Mutating a minibinder against a Fur family regulator

The target was a Fur family transcriptional regulator from Bacillota. Its binding site was a mostly helical surface, with nonpolar and aromatic side chains bordered by charged residues and short polar loops.

Target sequence: MTQLSKYEAMIVKSGSKLTKQRKQILKVIVDHSDEHFSAETLYDLVRHIDSSIGIATVYRTLELFEKLKIVRNVKIKNDGVNYYDVIDLDEQNHFHHHLICTTCNRIIEIADELESYEAFIKEKYGFNVTDHDLTLYGTCASCQESKEC

Starting 70-residue minibinder: SPFSFEMIAPNAIRILENPDYYDEDQVEDMVELLKDIIKNSTKFSEAELEILRVFLELLIILREKIRAQQ

In silico complex, binder last:
Amino acid sequence: MTQLSKYEAMIVKSGSKLTKQRKQILKVIVDHSDEHFSAETLYDLVRHIDSSIGIATVYRTLELFEKLKIVRNVKIKNDGVNYYDVIDLDEQNHFHHHLICTTCNRIIEIADELESYEAFIKEKYGFNVTDHDLTLYGTCASCQESKEC
Amino acid sequence: SPFSFEMIAPNAIRILENPDYYDEDQVEDMVELLKDIIKNSTKFSEAELEILRVFLELLIILREKIRAQQ
Repeated sequence: MTQLSKYEAMIVKSGSKLTKQRKQILKVIVDHSDEHFSAETLYDLVRHIDSSIGIATVYRTLELFEKLKIVRNVKIKNDGVNYYDVIDLDEQNHFHHHLICTTCNRIIEIADELESYEAFIKEKYGFNVTDHDLTLYGTCASCQESKEC
Repeated sequence: SPFSFEMIAPNAIRILENPDYYDEDQVEDMVELLKDIIKNSTKFSEAELEILRVFLELLIILREKIRAQQ
């Protein structure tokens, strides 16, 4: 079963309609799975494939995909724009954690290393962690070395 | 909403001007987007919101016409 077909099955299993437009949007998202995208950049990509797909369909589809955990909202810039990335089905409970360089605005994806902290939280507070999001802001190695970033 | 008025308004107009080109699902998507913006937005001026309210009313009428043709 391909990655695309797994996401399609998630949509259908939820009881949501897998329209032609939603299939096209999903394919674009999966094909750019190593990237962060905004609704606007996704709309630009999608309408080049099918010019009849409108901005509202992109927005509503992203809303659905976020609800279904196909994508997640990420905070990668302080510009008031929502960005998204694809949740990788092969890395269950692995949300992409991000470092944001406040000097050059590059984004570095890092591995989820919070499992031991989740265990600590459960032990100390009796709280069962089901979800987390980690974004760290700082200065990347390149900007530290160049002093001109 | 992640979109500016300059992106939303032309898209609403395109649907209203070309109703045979869009299906009920696409019209419904725009109706729901406009409802969310009008209810929840802090980004749009009152003049912009009033324009969007007019588009919403026209799109709802279009949606009902499409439903009646089925």

All structures and binding outcomes described here were predicted by computation, and none came from an assay.

In the starting model, binder residues P2 and F3 in the opening loop, with M7 and N11 in helix 1, covered a target patch formed by A39, E40, Y43, I55 and Y59. Binder helix 2 ran past target K17, Q21, A56, T57 and R60. Each mutant was made from, and compared with, the best design so far, called the baseline.

The first mutant, P2A with Y21F, was predicted to be neutral. Alanine gave up the proline's contact with target A39 and only grazed Y59, while phenylalanine at binder loop position 21 settled against target S51 and S52. Losses and gains may have offset each other, and the baseline stayed.

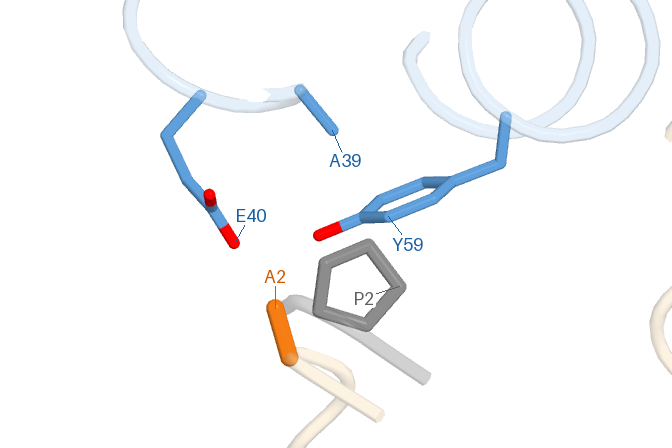
P2A beside target A39, E40 and Y59, with the old side chain gray, the new one orange and target residues blue. Dashes in these pictures mark polar contacts in a single prediction; a bond that most other predictions lack is treated as absent in the text.

N11G with D25E made binding less likely, by the model. Binder N11 had hydrogen-bonded to target Y43 and rested on I55, while D25 in helix 2 had formed a salt bridge with target K17. The mutant could not be placed reliably. Glycine removes a side chain and tends to weaken helices, and glutamate moves the charge outward, so either could have contributed.

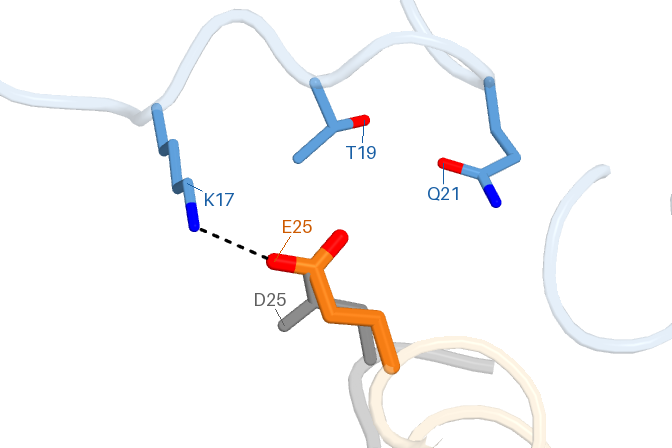
D25E with target K17, T19 and Q21.

F3H with D29P was predicted to be strongly deleterious. Binder F3 had lain against target A39, E40, I55 and Y59, and D29 had touched target A56 and R60 while hydrogen-bonding to T57. No dependable complex emerged. Histidine is more polar than phenylalanine, and proline, lacking a backbone amide hydrogen, may have disrupted helix 2.

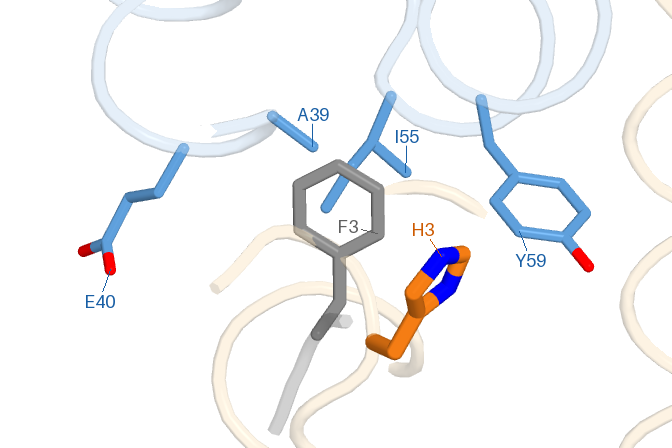
F3H laid onto the baseline pose, with target A39, E40, I55 and Y59.

Y21R alone left the predicted likelihood of binding about the same. The binder's tyrosine had only brushed target S52, and arginine found no lasting partner, so there was apparently little to lose.

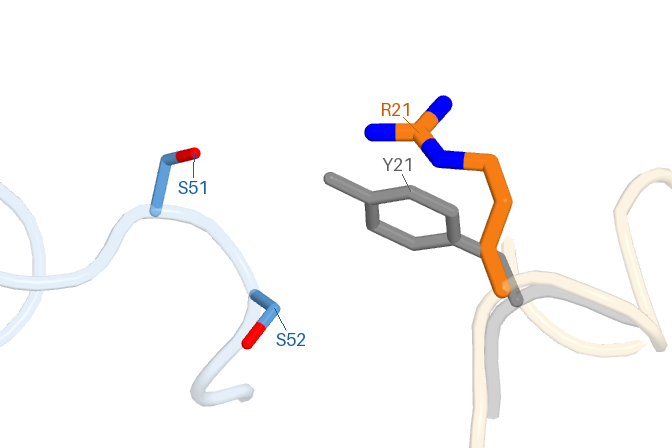
Y21R near target S51 and S52.

With Q26S and D29E, the design was far less likely to bind, by the model. In helix 2, binder Q26 had touched target Q21 and hydrogen-bonded to the backbone of S52. Serine might have fallen short of these partners, and glutamate might have overshot the bond from D29 to target T57, but the mutant's placement was too uncertain to tell.

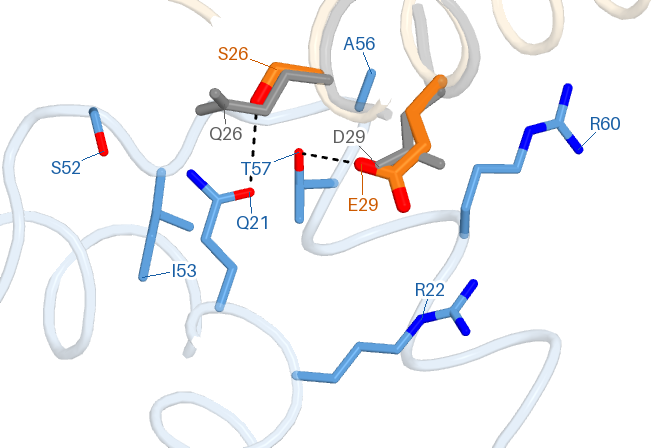
Q26S and D29E among target Q21, S52, A56, T57 and R60.

The pair D29T and D36Q was predicted to be deleterious. Binder D36 in helix 2 had sat near target E63, so a neutral glutamine could in principle have eased repulsion. Threonine, however, removed the binder's carboxylate beside target T57 and R60. Without a reliable structure or single mutants, the two effects could not be separated.

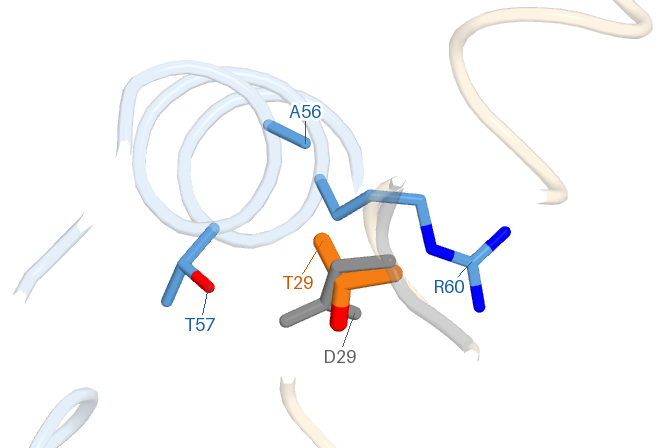
D29T superimposed on the baseline pose, with target A56, T57 and R60.

L33Y was predicted to be strongly beneficial and became the baseline. Like leucine, the tyrosine in helix 2 lay against target A56 and Y59, and its broader aromatic ring plausibly covered them better. Elsewhere, binder Q26 gained a hydrogen bond to target S52, while binder F3, M7 and N11 lost interactions with target Y59, I55 and Y43, respectively. These shifts did not by themselves explain so large a gain.

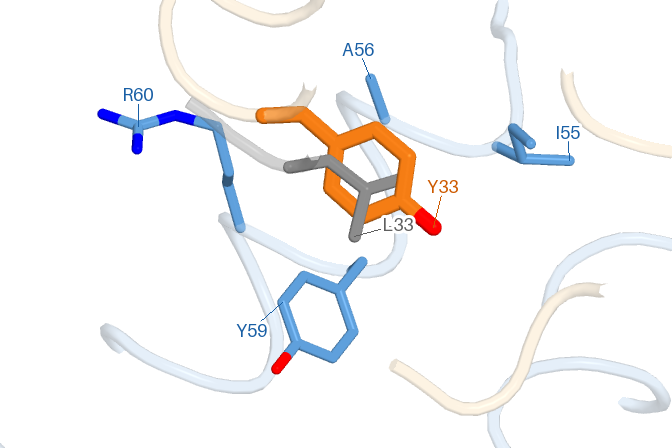
L33Y with target I55, A56, Y59 and R60.

On this baseline, Y21R with E32M was neutral in the prediction. Arginine again gave up a marginal contact with target S52. Methionine in helix 2 leaned on target R60 as glutamate had, and neither mutation was kept.

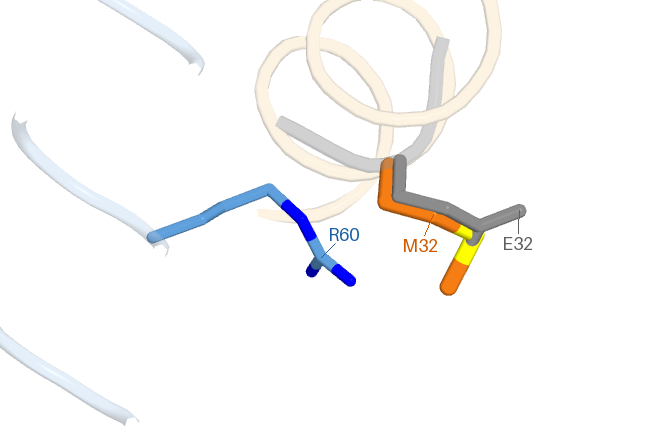
E32M beside target R60.

Q26A with E28N made the design more likely to bind, by the model, and both helix 2 mutations were carried forward. Alanine lost the hydrogen bonds to target S52 and only skimmed Q21 and T57. Asparagine just reached target R60, where glutamate had made no stable contact. Alanine's small size and preference for helices may have helped, although this pair alone could not assign the credit.

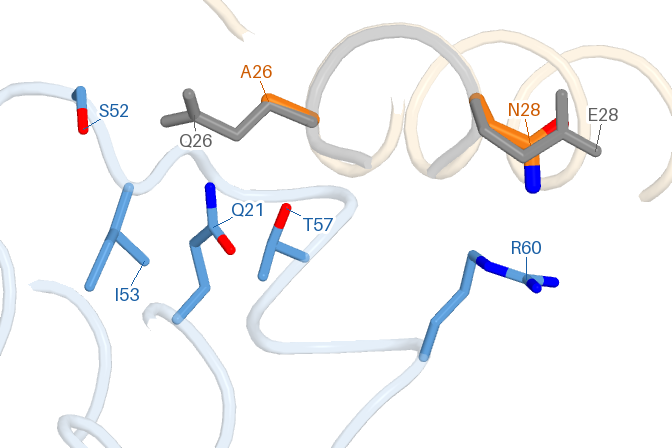
Q26A and E28N with target Q21, S52, T57 and R60.

Y21R was then tried on the new baseline and was predicted to be strongly deleterious. In this background, binder Y21 hydrogen-bonded to target S51 and rested against S52. Arginine kept only a faint touch on S52, and a new contact between binder F3 and target Y43 did not compensate. A once neutral mutation had become costly, probably because the tyrosine now took part in the interface.

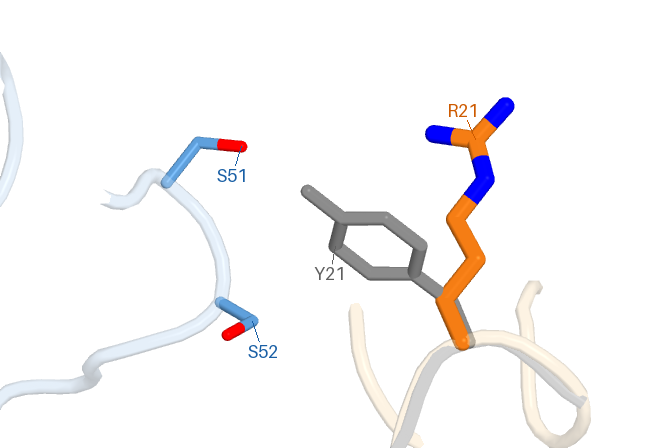
Y21R beside target S51 and S52.

I61E lowered the modelled likelihood of binding. Neither side chain at this helix 3 position made steady contact with the target, so the interface offered no clear explanation. Replacing a hydrophobic residue with a charged one may have destabilized the binder's own fold.

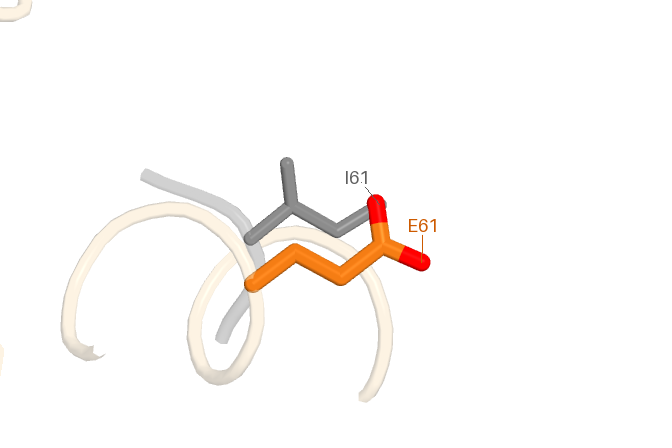
I61E, with no target residue close enough to be drawn.

Y21R with E32M, applied to the current baseline, was predicted to be deleterious. Binder position 21 again lost its hydrogen bond to target S51, while methionine preserved the contact with target R60. The penalty was milder than for Y21R alone, suggesting that E32M offset part of it.

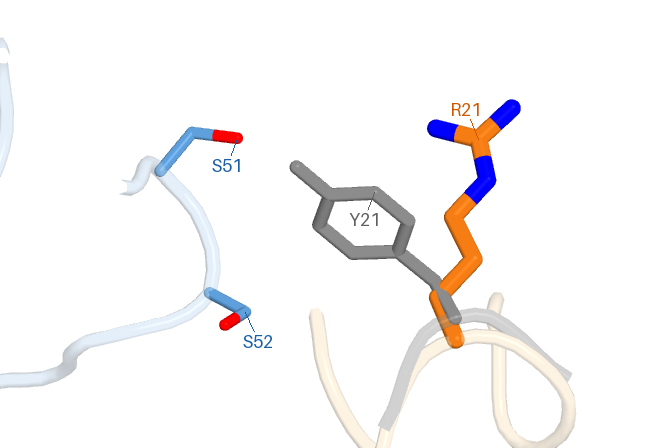
Y21R from the double mutant, with target S51 and S52.

The reversion A26Q left the design less likely to bind, by the model. Glutamine hydrogen-bonded to target Q21 and S52, yet alanine was preferred with binder N28 held constant. Hydrogen bonds at an interface replace bonds to water and restrain a flexible side chain, and here they may not have repaid those costs.

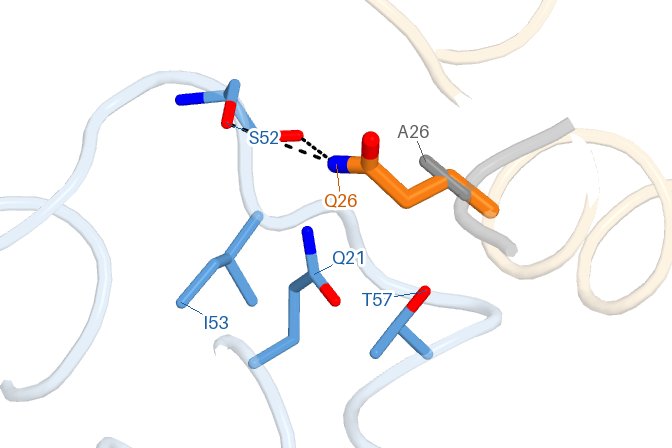
A26Q among target Q21, S52, I53 and T57.

For N11F with Y33E, the prediction was strongly deleterious. Binder N11 had hydrogen-bonded to the backbone of target I55, which a phenylalanine side chain cannot do. Glutamate put a charge where binder Y33 had covered target A56 and Y59. Either change could explain why no trustworthy binding arrangement was found.

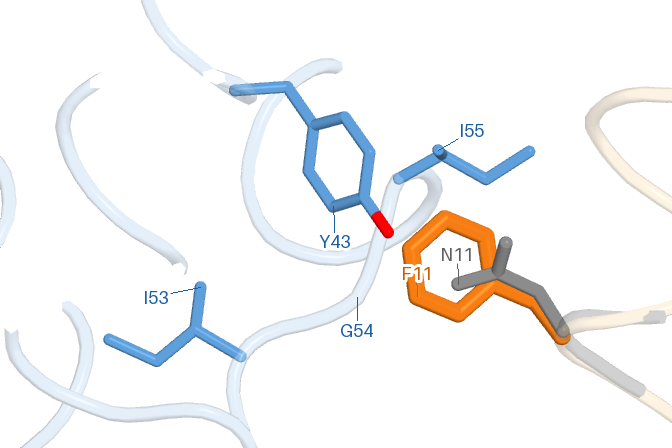
N11F laid onto the baseline pose, with target Y43, I53, G54 and I55.

P2A with I8V made binding far less likely, by the model. Alanine kept contact with target Y59 but lost A39, and valine in helix 1 still met target I55 with a smaller side chain. Binder M7 gained a contact with target E40. Trimming both residues may have loosened the nonpolar packing, though neither was tested alone.

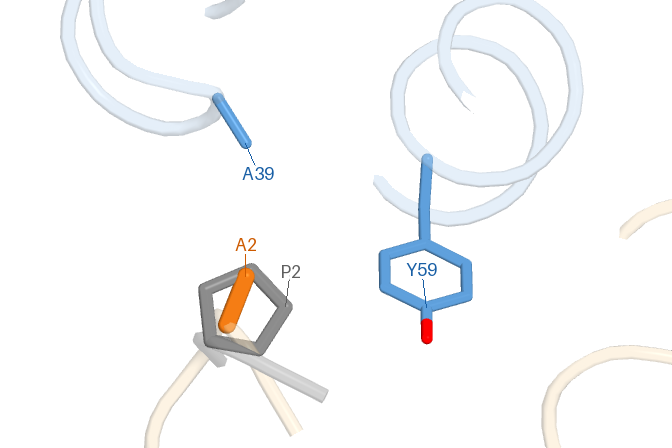
P2A with target A39 and Y59.

D29E on its own was predicted to be strongly deleterious. Binder D29 by now formed a salt bridge with target R60 as well as its hydrogen bond to T57, and the mutant had no reliable placement. Because glutamate keeps the charge and adds just one methylene group, the result suggested that the carboxylate's exact reach mattered.

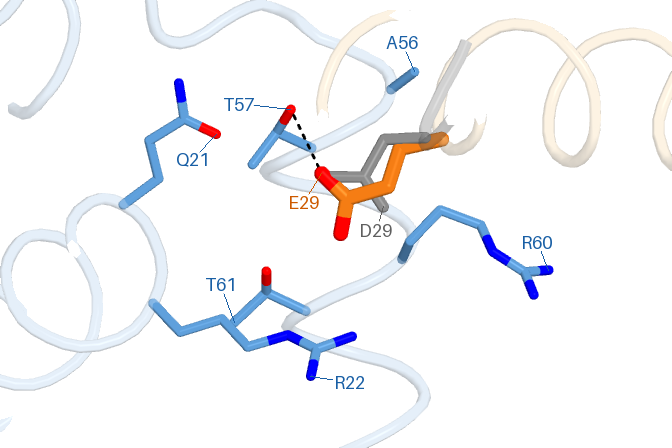
D29E among target Q21, R22, A56, T57 and R60.

The mutant carrying N11Y and Y22F was far less likely to bind, by the model. Tyrosine put a bulky ring where binder N11 had bonded to the backbone of target I55. Phenylalanine removed the hydroxyl from binder Y22, a loop residue resting on target S52. Crowding at position 11 was plausible, but the complex was too uncertain to confirm it.

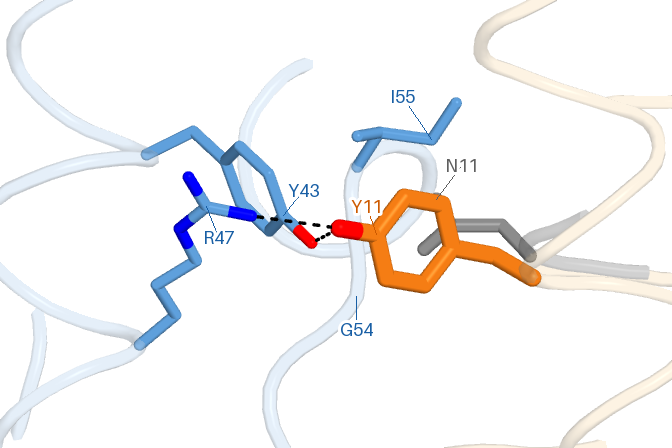
N11Y with target Y43, R47, G54 and I55.

Combining D29N with Y33Q was predicted to be strongly deleterious, and gave no convincing complex. Asparagine kept the size of aspartate but lacked the charge for a salt bridge with target R60. Glutamine removed the aromatic surface facing target A56 and Y59. Either loss may have been enough.

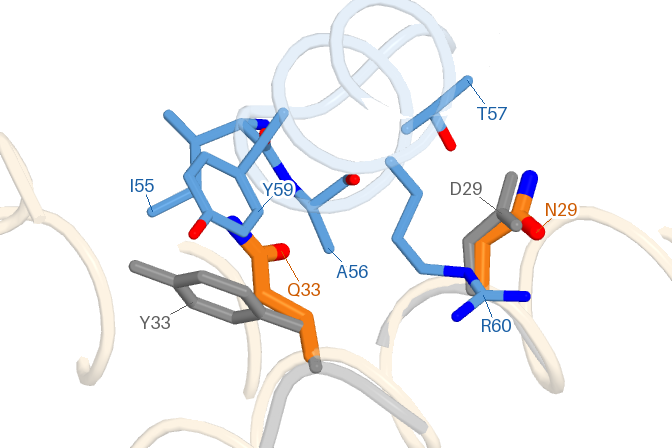
D29N and Y33Q superimposed on the baseline pose, with target A56, T57, Y59 and R60.

P10E with E32M was predicted to be beneficial, and both were kept. Binder position 10 had no lasting target contact before or after, and position 32 stayed against target R60. Removing proline may have steadied helix 1, and methionine may have suited the nonpolar stem of the arginine, but neither mutation was tried singly.

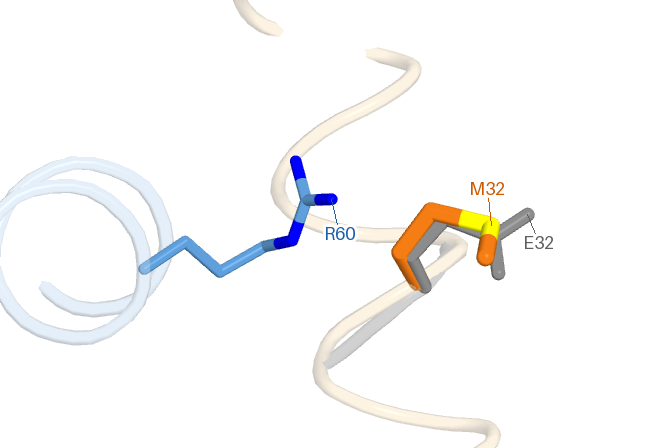
E32M against target R60.

This mutant was the best design overall. It carried P10E, Q26A, E28N, E32M and L33Y and was, by the model, far more likely to bind than the starting design, with a confidently predicted interface.

Final sequence: SPFSFEMIAENAIRILENPDYYDEDAVNDMVMYLKDIIKNSTKFSEAELEILRVFLELLIILREKIRAQQ

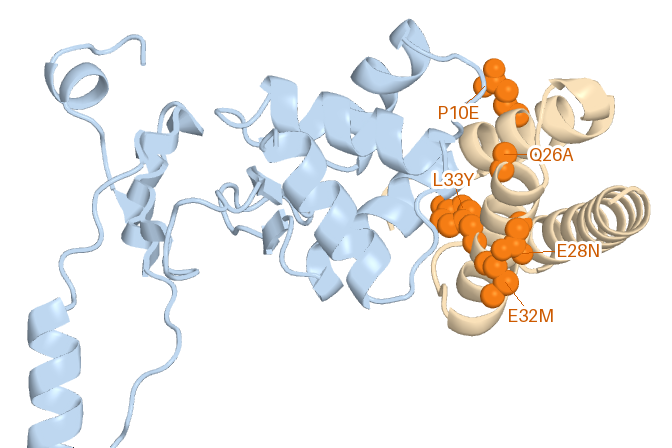
The final complex, with the target pale blue, the binder pale orange and side chains that differ from the start as orange spheres.

Against this target, the predictions favored a binder helix with aspartate at position 29, reaching target T57 and R60, and tyrosine at 33, covering target A56 and Y59. They preferred alanine to glutamine at 26 and accepted methionine at 32, while binder D25 retained its salt bridge with target K17. On the neighboring patch, the best design kept nonpolar P2, F3, M7 and I8 around target A39, Y43, I55 and Y59, with the small amide of N11 at the backbone of target I55. Tyrosine was favored over arginine at binder position 21 once it engaged target S51 and S52.

The predictions disfavored lengthening binder D29 or placing an acid at position 61. With less certainty, since the evidence came from double mutants, they also argued against removing the charge at 29, putting glutamate or glutamine at 33, using glycine or an aromatic ring at 11, and shrinking positions 2 and 8 together.